Student: The target is a putative pyridoxamine 5'-phosphate oxidase domain-containing protein from an unclassified Sphingomonas.

Its sequence is: MGYQISWLAAKTPKATLLDALRLTDTGVPDDANEAPFCVAELPAGWSIVWSNDMEWATCSLVGNLAATTPVVAFLVGEGIEVSAVTYAGPDGNWHVGHGMEDDGKLTGEWPAALAKVALAAKSPFDIPIDLAFALTGYEYSRFGYEWGEVRFTAATAADRTGPTAGNR

The starting 77-residue minibinder is: MAVAELVIEHNDGEGTKYQIFRLPDGTYLVVEIYLEIVGDIVRVRSDYEVVDEEEAERLIEELERLDEELRRRRRRR

Modelled complex:
Amino acid sequence: MGYQISWLAAKTPKATLLDALRLTDTGVPDDANEAPFCVAELPAGWSIVWSNDMEWATCSLVGNLAATTPVVAFLVGEGIEVSAVTYAGPDGNWHVGHGMEDDGKLTGEWPAALAKVALAAKSPFDIPIDLAFALTGYEYSRFGYEWGEVRFTAATAADRTGPTAGNR
Amino acid sequence: MAVAELVIEHNDGEGTKYQIFRLPDGTYLVVEIYLEIVGDIVRVRSDYEVVDEEEAERLIEELERLDEELRRRRRRR
Repeated sequence: MGYQISWLAAKTPKATLLDALRLTDTGVPDDANEAPFCVAELPAGWSIVWSNDMEWATCSLVGNLAATTPVVAFLVGEGIEVSAVTYAGPDGNWHVGHGMEDDGKLTGEWPAALAKVALAAKSPFDIPIDLAFALTGYEYSRFGYEWGEVRFTAATAADRTGPTAGNR
Repeated sequence: MAVAELVIEHNDGEGTKYQIFRLPDGTYLVVEIYLEIVGDIVRVRSDYEVVDEEEAERLIEELERLDEELRRRRRRR
């Protein structure tokens, strides 16, 4: 599997997440994740933006949204054995990374209520993936869920030419 | 072999999990995953070592013995 991607999810309506990221939902289906950005709704009030740029997703991209609702940033680079998850929310922040800037090992901290994730994981590389799934219900290489399917639409950056173009 | 193959996994019941994978090049990856509970937080780290087949065989036999011993303790107390 050769994924090199990141995604950002927040427990907030899709429009709120897109506004914080300065993206617009085009409404064009993109379940193959071919556009630079695509967006979907997840169960339990989560929304997610997928990026084909592995280094894109960070919790700071949504400004102060994490002060009021959970935010999860995830990345994976399968060809280089990198995976990481960052949680930011009103109850605190934490991070778990595998293969990041250190000696390629797993390091991190997370709430003890999720300790069993590490015990069930198939490998250290999978721990950030399984934590992200435990938080959001989403796993990037999974195509179907008991609750249905994730339906992505392409998203695009907001126009930066400004409200009036008076002079050309 | 395109992917690493899990040969054996052992959880010691005290917060350490051991795994040995066979790699496509014929060597083996030995993984240790350490979990430490500090208050309401889990702290994690892992250690890796690539070993040759001879060393892997010794480690696999050791883990199989420990795994069997742990299963016996669960059945009788």

Where does it sit?

Tutor: Its fourth strand pairs with the target strand running from L106 to P111, while its second and third strands face the helix and loop between target A115 and P124. These structures and binding effects are computed, not measured, and may be mistaken. Each step is compared with the baseline, the best design so far.

Student: Binder A2, in the opening loop, has no steady target contact. Should A2P go into affinity maturation?

Tutor: No; it is predicted to undermine binding, and no reliable pose emerges. Contacts don't explain why, and A2 stays.

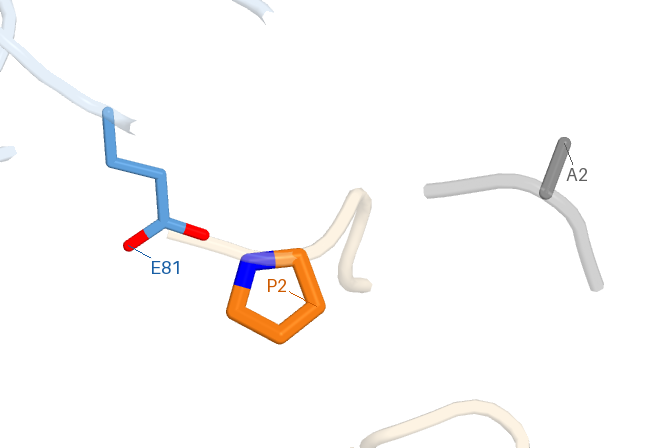
A2P overlaid on the baseline pose near target E81, with the old side chain gray, the new one orange and target residues blue. Only one of the repeated predictions is pictured each time, with dashes for its possible hydrogen bonds; the text follows the consensus of the predictions, so the two can differ.

Student: Binder R45, on the fourth strand, only grazes target L106 and T107. Does R45V make the binder stick better?

Tutor: No, predicted binding is much worse, with no dependable pose. Such faint contacts hardly explain it, though a short, branched hydrocarbon may suit this spot poorly.

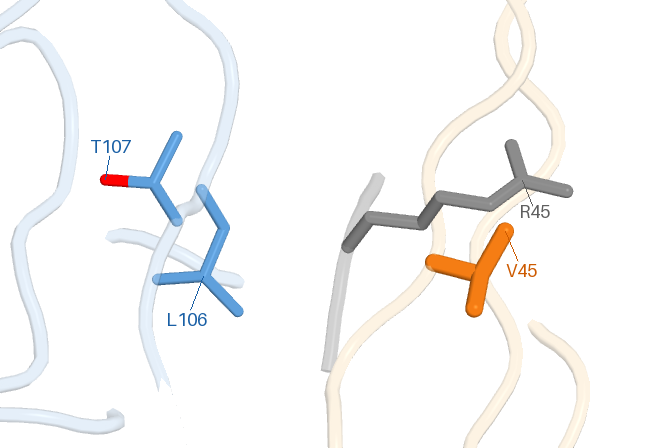
R45V beside target L106 and T107.

Student: Binder V44 packs against target L106, T107, G108 and W110, and its backbone hydrogen-bonds to G108. Does V44Y damage the interface?

Tutor: Yes, binding likely suffers badly. The binder has no convincing placement, probably because tyrosine's ring is too large for the space beside the paired strands.

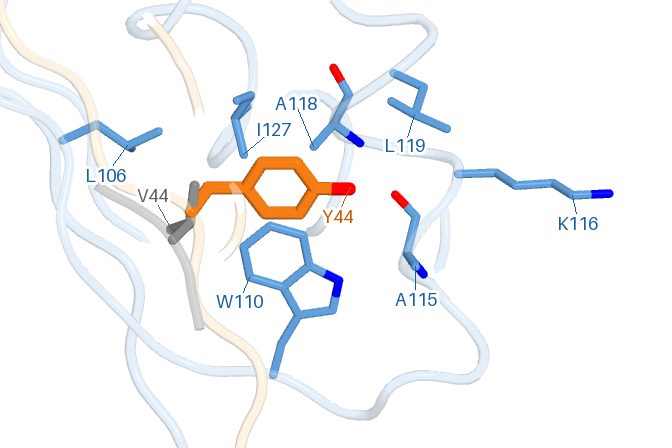
V44Y overlaid on the baseline pose among target L106, W110, A115, A118, L119 and I127.

Student: Binder E9, on the first strand, brushes target A121. K17, on the second, hydrogen-bonds to the backbone of target A118, L119 and A121. Where does E9Q with K17E stand?

Tutor: Far behind the baseline in the prediction, without a trustworthy pose. Backbone carbonyls at a helix's end should welcome lysine and repel glutamate, but this pair cannot isolate either substitution.

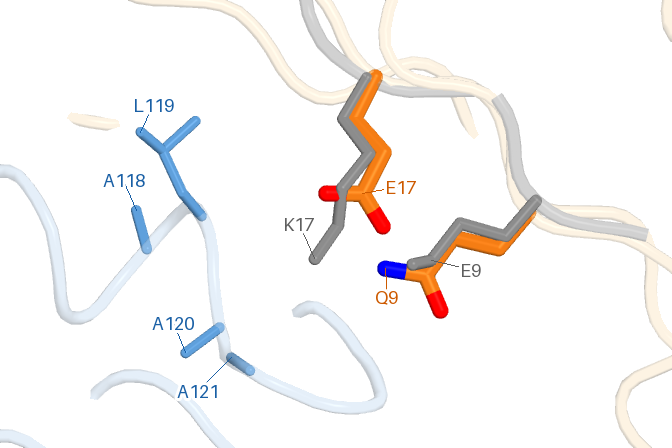
K17E and E9Q overlaid on the baseline pose near target A118 through A121.

Student: Binder R43 forms a salt bridge with target E109. Y48, just past the fourth strand, hydrogen-bonds to target H98 and packs against K105 and P124. Is my colleague right that R43N with Y48N binds more poorly?

Tutor: Yes, far more poorly by prediction, and the pose is uncertain. Asparagine cannot keep the salt bridge or match tyrosine's reach, but the blame cannot be divided.

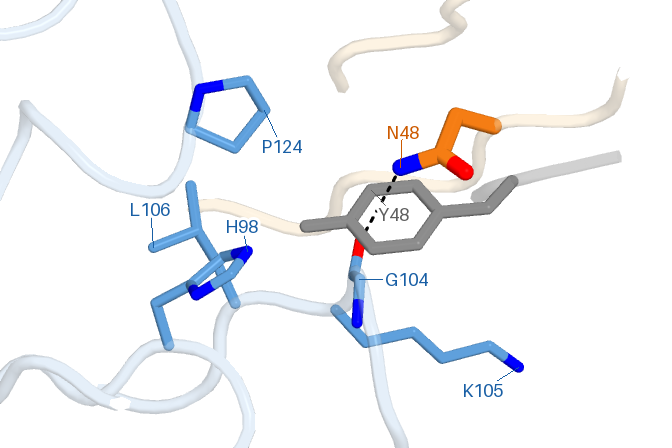
Y48N near target H98, G104, K105, L106 and P124.

Student: Back to binder V44, nestled against target L106 and W110. Should V44R go forward?

Tutor: No; it is predicted to undermine binding severely, leaving no reliable pose. Arginine probably brings too much bulk, plus a charge, into a tight hydrophobic space.

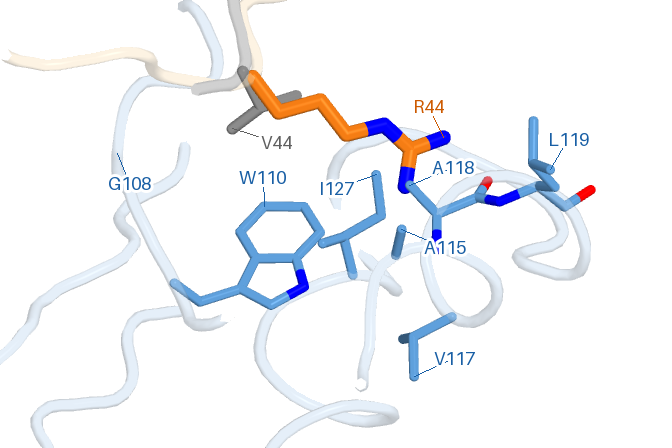
V44R overlaid on the baseline pose among target G108, W110, A115, A118, L119 and I127.

Student: Neither binder A4, in the opening loop, nor I8, on the first strand, steadily touches the target. Does A4G with I8S improve its grip?

Tutor: Yes, predicted binding improves, and both enter the baseline. The new residues also lack steady contacts, so the interface offers no explanation and neither earns individual credit.

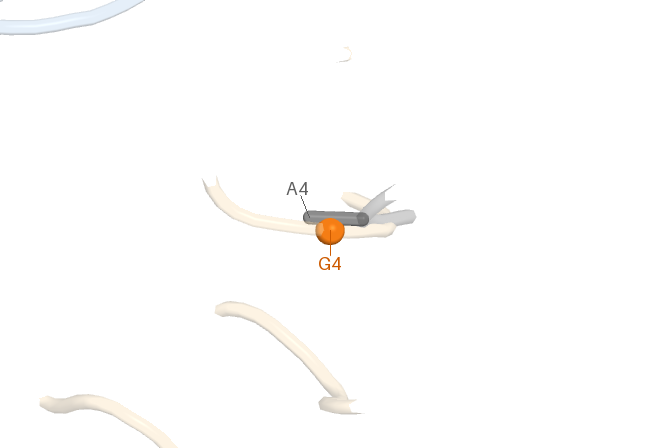
A4G, with no target residue close enough to draw.

Student: Binder V42, on the fourth strand, pairs its backbone with target W110 and packs against W110, A112 and A115. Does V42L harm the interface?

Tutor: Yes, binding likely suffers greatly, and no credible pose remains. Leucine is also hydrophobic, so shape is the likely issue: it reaches farther and favors strands less than valine.

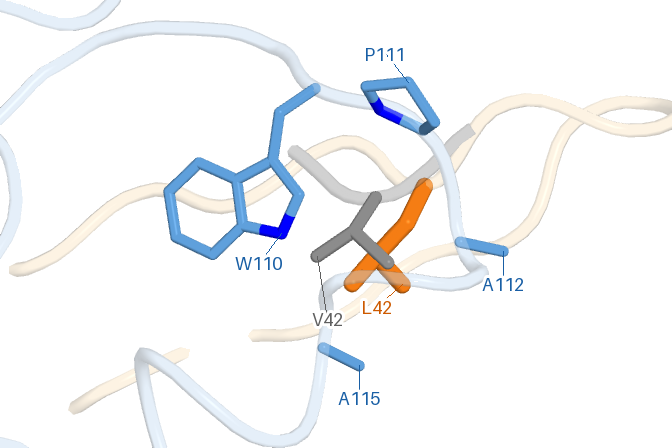
V42L beside target W110, P111, A112 and A115.

Student: In this baseline, binder K17 hydrogen-bonds to the backbone of target L119 and A121 and leans on L119. Where does K17R stand?

Tutor: Behind the baseline, as modelled. Arginine bonds to the backbone of A118, L119 and A121 but loses the packing on L119. Its broad, flat tip may fit less well than lysine's compact one.

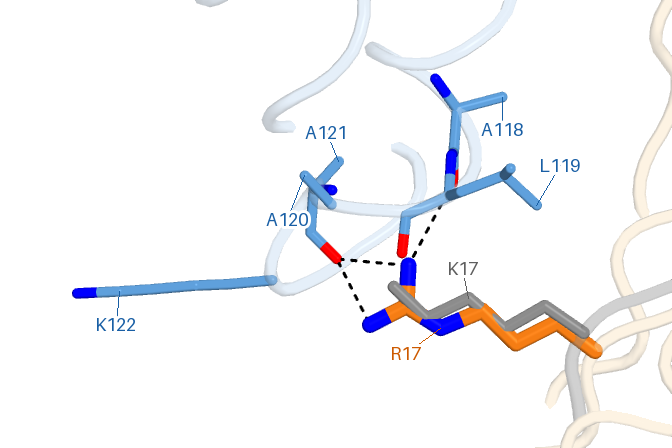
K17R beside target A118 through K122.

Student: Binder E9 now has no steady target contact. Is my colleague right to expect weaker binding from E9I?

Tutor: Yes, the prediction is weaker. Isoleucine makes no lasting contact either, so the cause is unclear.

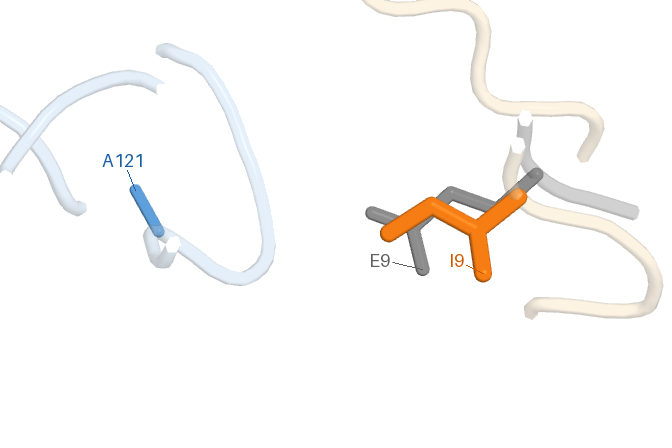
E9I near target A121.

Student: Binder G15, in the loop before the second strand, makes no steady contact. Should G15A go into maturation?

Tutor: Yes; it is predicted to boost binding and joins the baseline. Alanine just grazes target L119. Binder N11 gains a hydrogen bond to L119's backbone and binder L35 packs against W110 and A115, although binder S46 loses its backbone pairing with L106. Replacing flexible glycine may steady the loop.

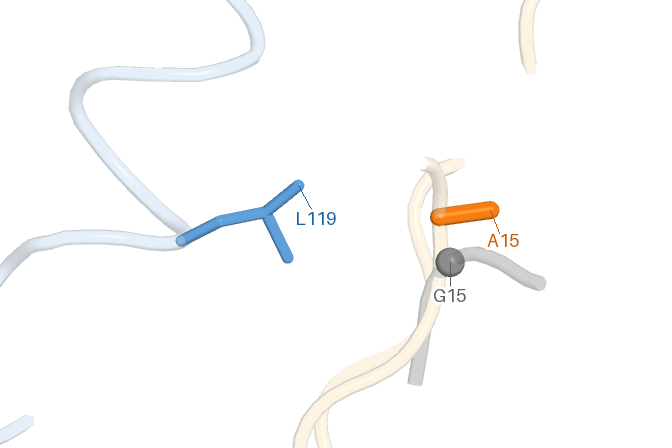
G15A beside target L119.

Student: Binder I37, on the third strand, lightly touches target A112, while V44 still meets L106, T107, G108 and W110. Does I37L with V44T bind better?

Tutor: No, predicted binding is much worse, yet both positions keep their contacts. Threonine may put a polar hydroxyl where hydrocarbon is preferred, but I37L could also be responsible.

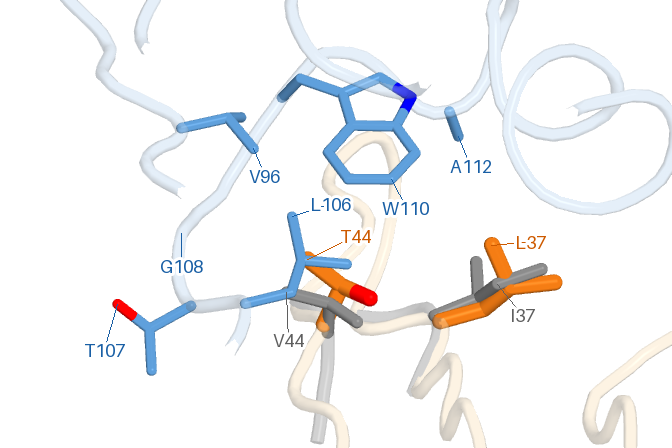
V44T and I37L with target V96, L106, T107, G108, W110 and A112.

Student: Binder S46, on the fourth strand, hydrogen-bonds to the backbone of target L106. Does S46V damage the interface?

Tutor: Yes, binding likely suffers heavily. Valine packs against L106 without that bond, and packing disappears between binder I33 and target P124, L35 and W110, and V44 and T107. Serine's hydroxyl and small size probably both help seat the strand.

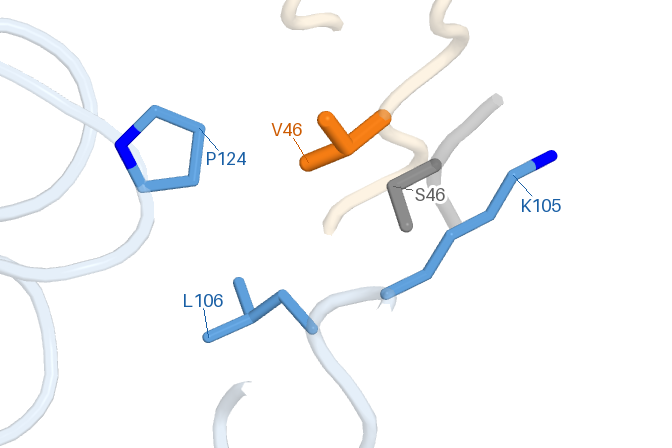
S46V beside target K105, L106 and P124.

Student: Binder Y48 now hydrogen-bonds to target H98 and the L106 backbone, and packs against H98, K105 and P124. Where does Y48P stand?

Tutor: Ahead in the prediction, so it becomes the baseline. Proline rests only on target G104, but binder S46 regains backbone pairing with L106 and packs against it, and R45 packs against T107. Binder F21, I33 and L35 lose packing on target S123, P124 and W110, respectively. Proline's rigidity may settle the strand's end enough to outweigh those losses.

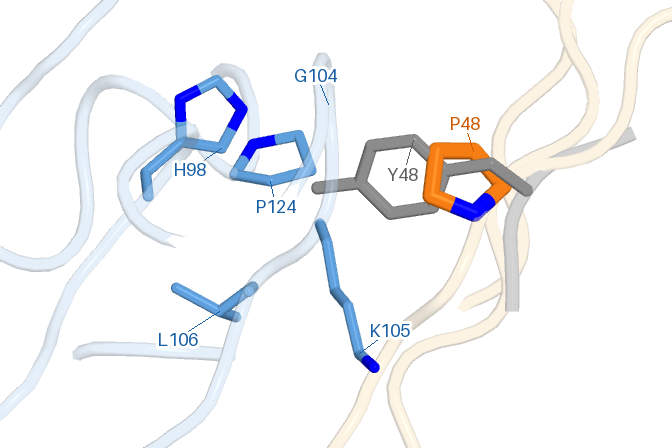
Y48P near target H98, G104, K105, L106 and P124.

Student: Binder K17 bonds to the backbone of target A118, L119 and A121 and packs against L119. My colleague thinks K17I binds more poorly. Is that so?

Tutor: Yes, the predicted drop is large. Isoleucine keeps the L119 packing, but its side chain cannot hydrogen-bond. Binder I33 regains target P124, while L35 loses A115 and R45 loses T107. Taken with K17R, this suggests the spot wants lysine's particular hydrogen-bonding tip.

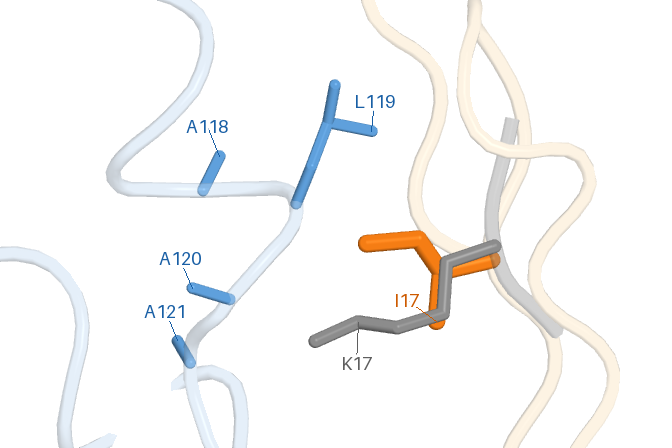
K17I beside target A118 through A121.

Student: Binder R45 now packs against target T107 and lies near the similarly charged K105. Should R45E go forward?

Tutor: Yes; it is predicted to strengthen binding and enters the baseline. Glutamate forms a salt bridge with K105 and packs against K105 and T107. Binder F21 regains target S123 and L35 regains W110, while S46 loses its packing on L106. Repulsion plausibly becomes attraction, which valine could not offer here.

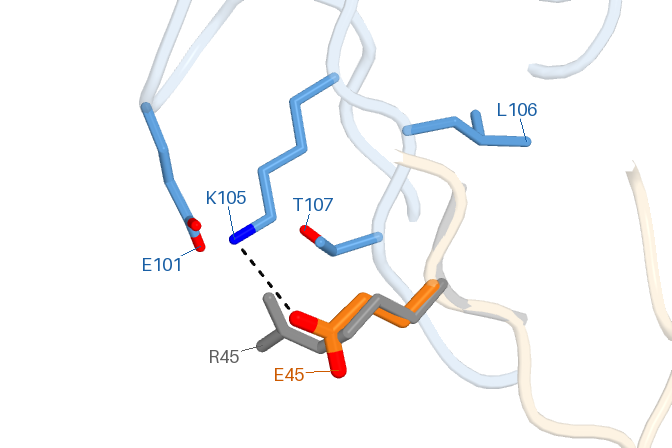
R45E near target E101, K105, L106 and T107.

Student: Which design is best overall?

Tutor: The one carrying A4G, I8S, G15A, R45E and Y48P. Its predicted binding is far better than the starting design's, and its interface is modelled with confidence.

Its sequence is: MAVGELVSEHNDGEATKYQIFRLPDGTYLVVEIYLEIVGDIVRVESDPEVVDEEEAERLIEELERLDEELRRRRRRR

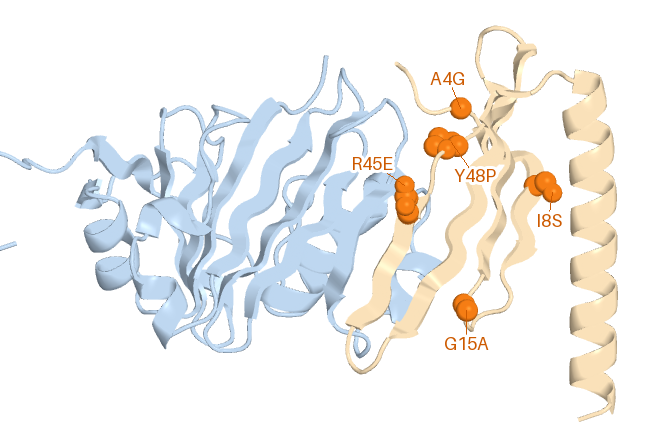
The final complex, with the target pale blue, the binder pale orange and side chains that differ from the start as orange spheres.

Student: What does this target want from a binder?

Tutor: The predictions favor backbone pairing from binder D40, V42, V44 and S46 to target A112, W110, G108 and L106. Along that strand, they favor compact valines at 42 and 44 against target W110, a small hydroxyl-bearing serine at 46, and opposite charges: binder E45 facing target K105, and R43 facing E109, though R43 is never changed alone. Proline suits position 48, just beyond the strand.

At the target's helix, they favor lysine at binder 17 for the backbone carbonyls, with alanine at 15 nearby. Binder N11 and Q19 add hydrogen bonds, and F21, V31 and L35 add packing, though these positions go untested.

They disfavor larger side chains at binder 42 and 44, valine at 45 or 46, and even arginine in place of K17. Positions without steady contacts need care too, since A2P and E9I both lower predicted binding.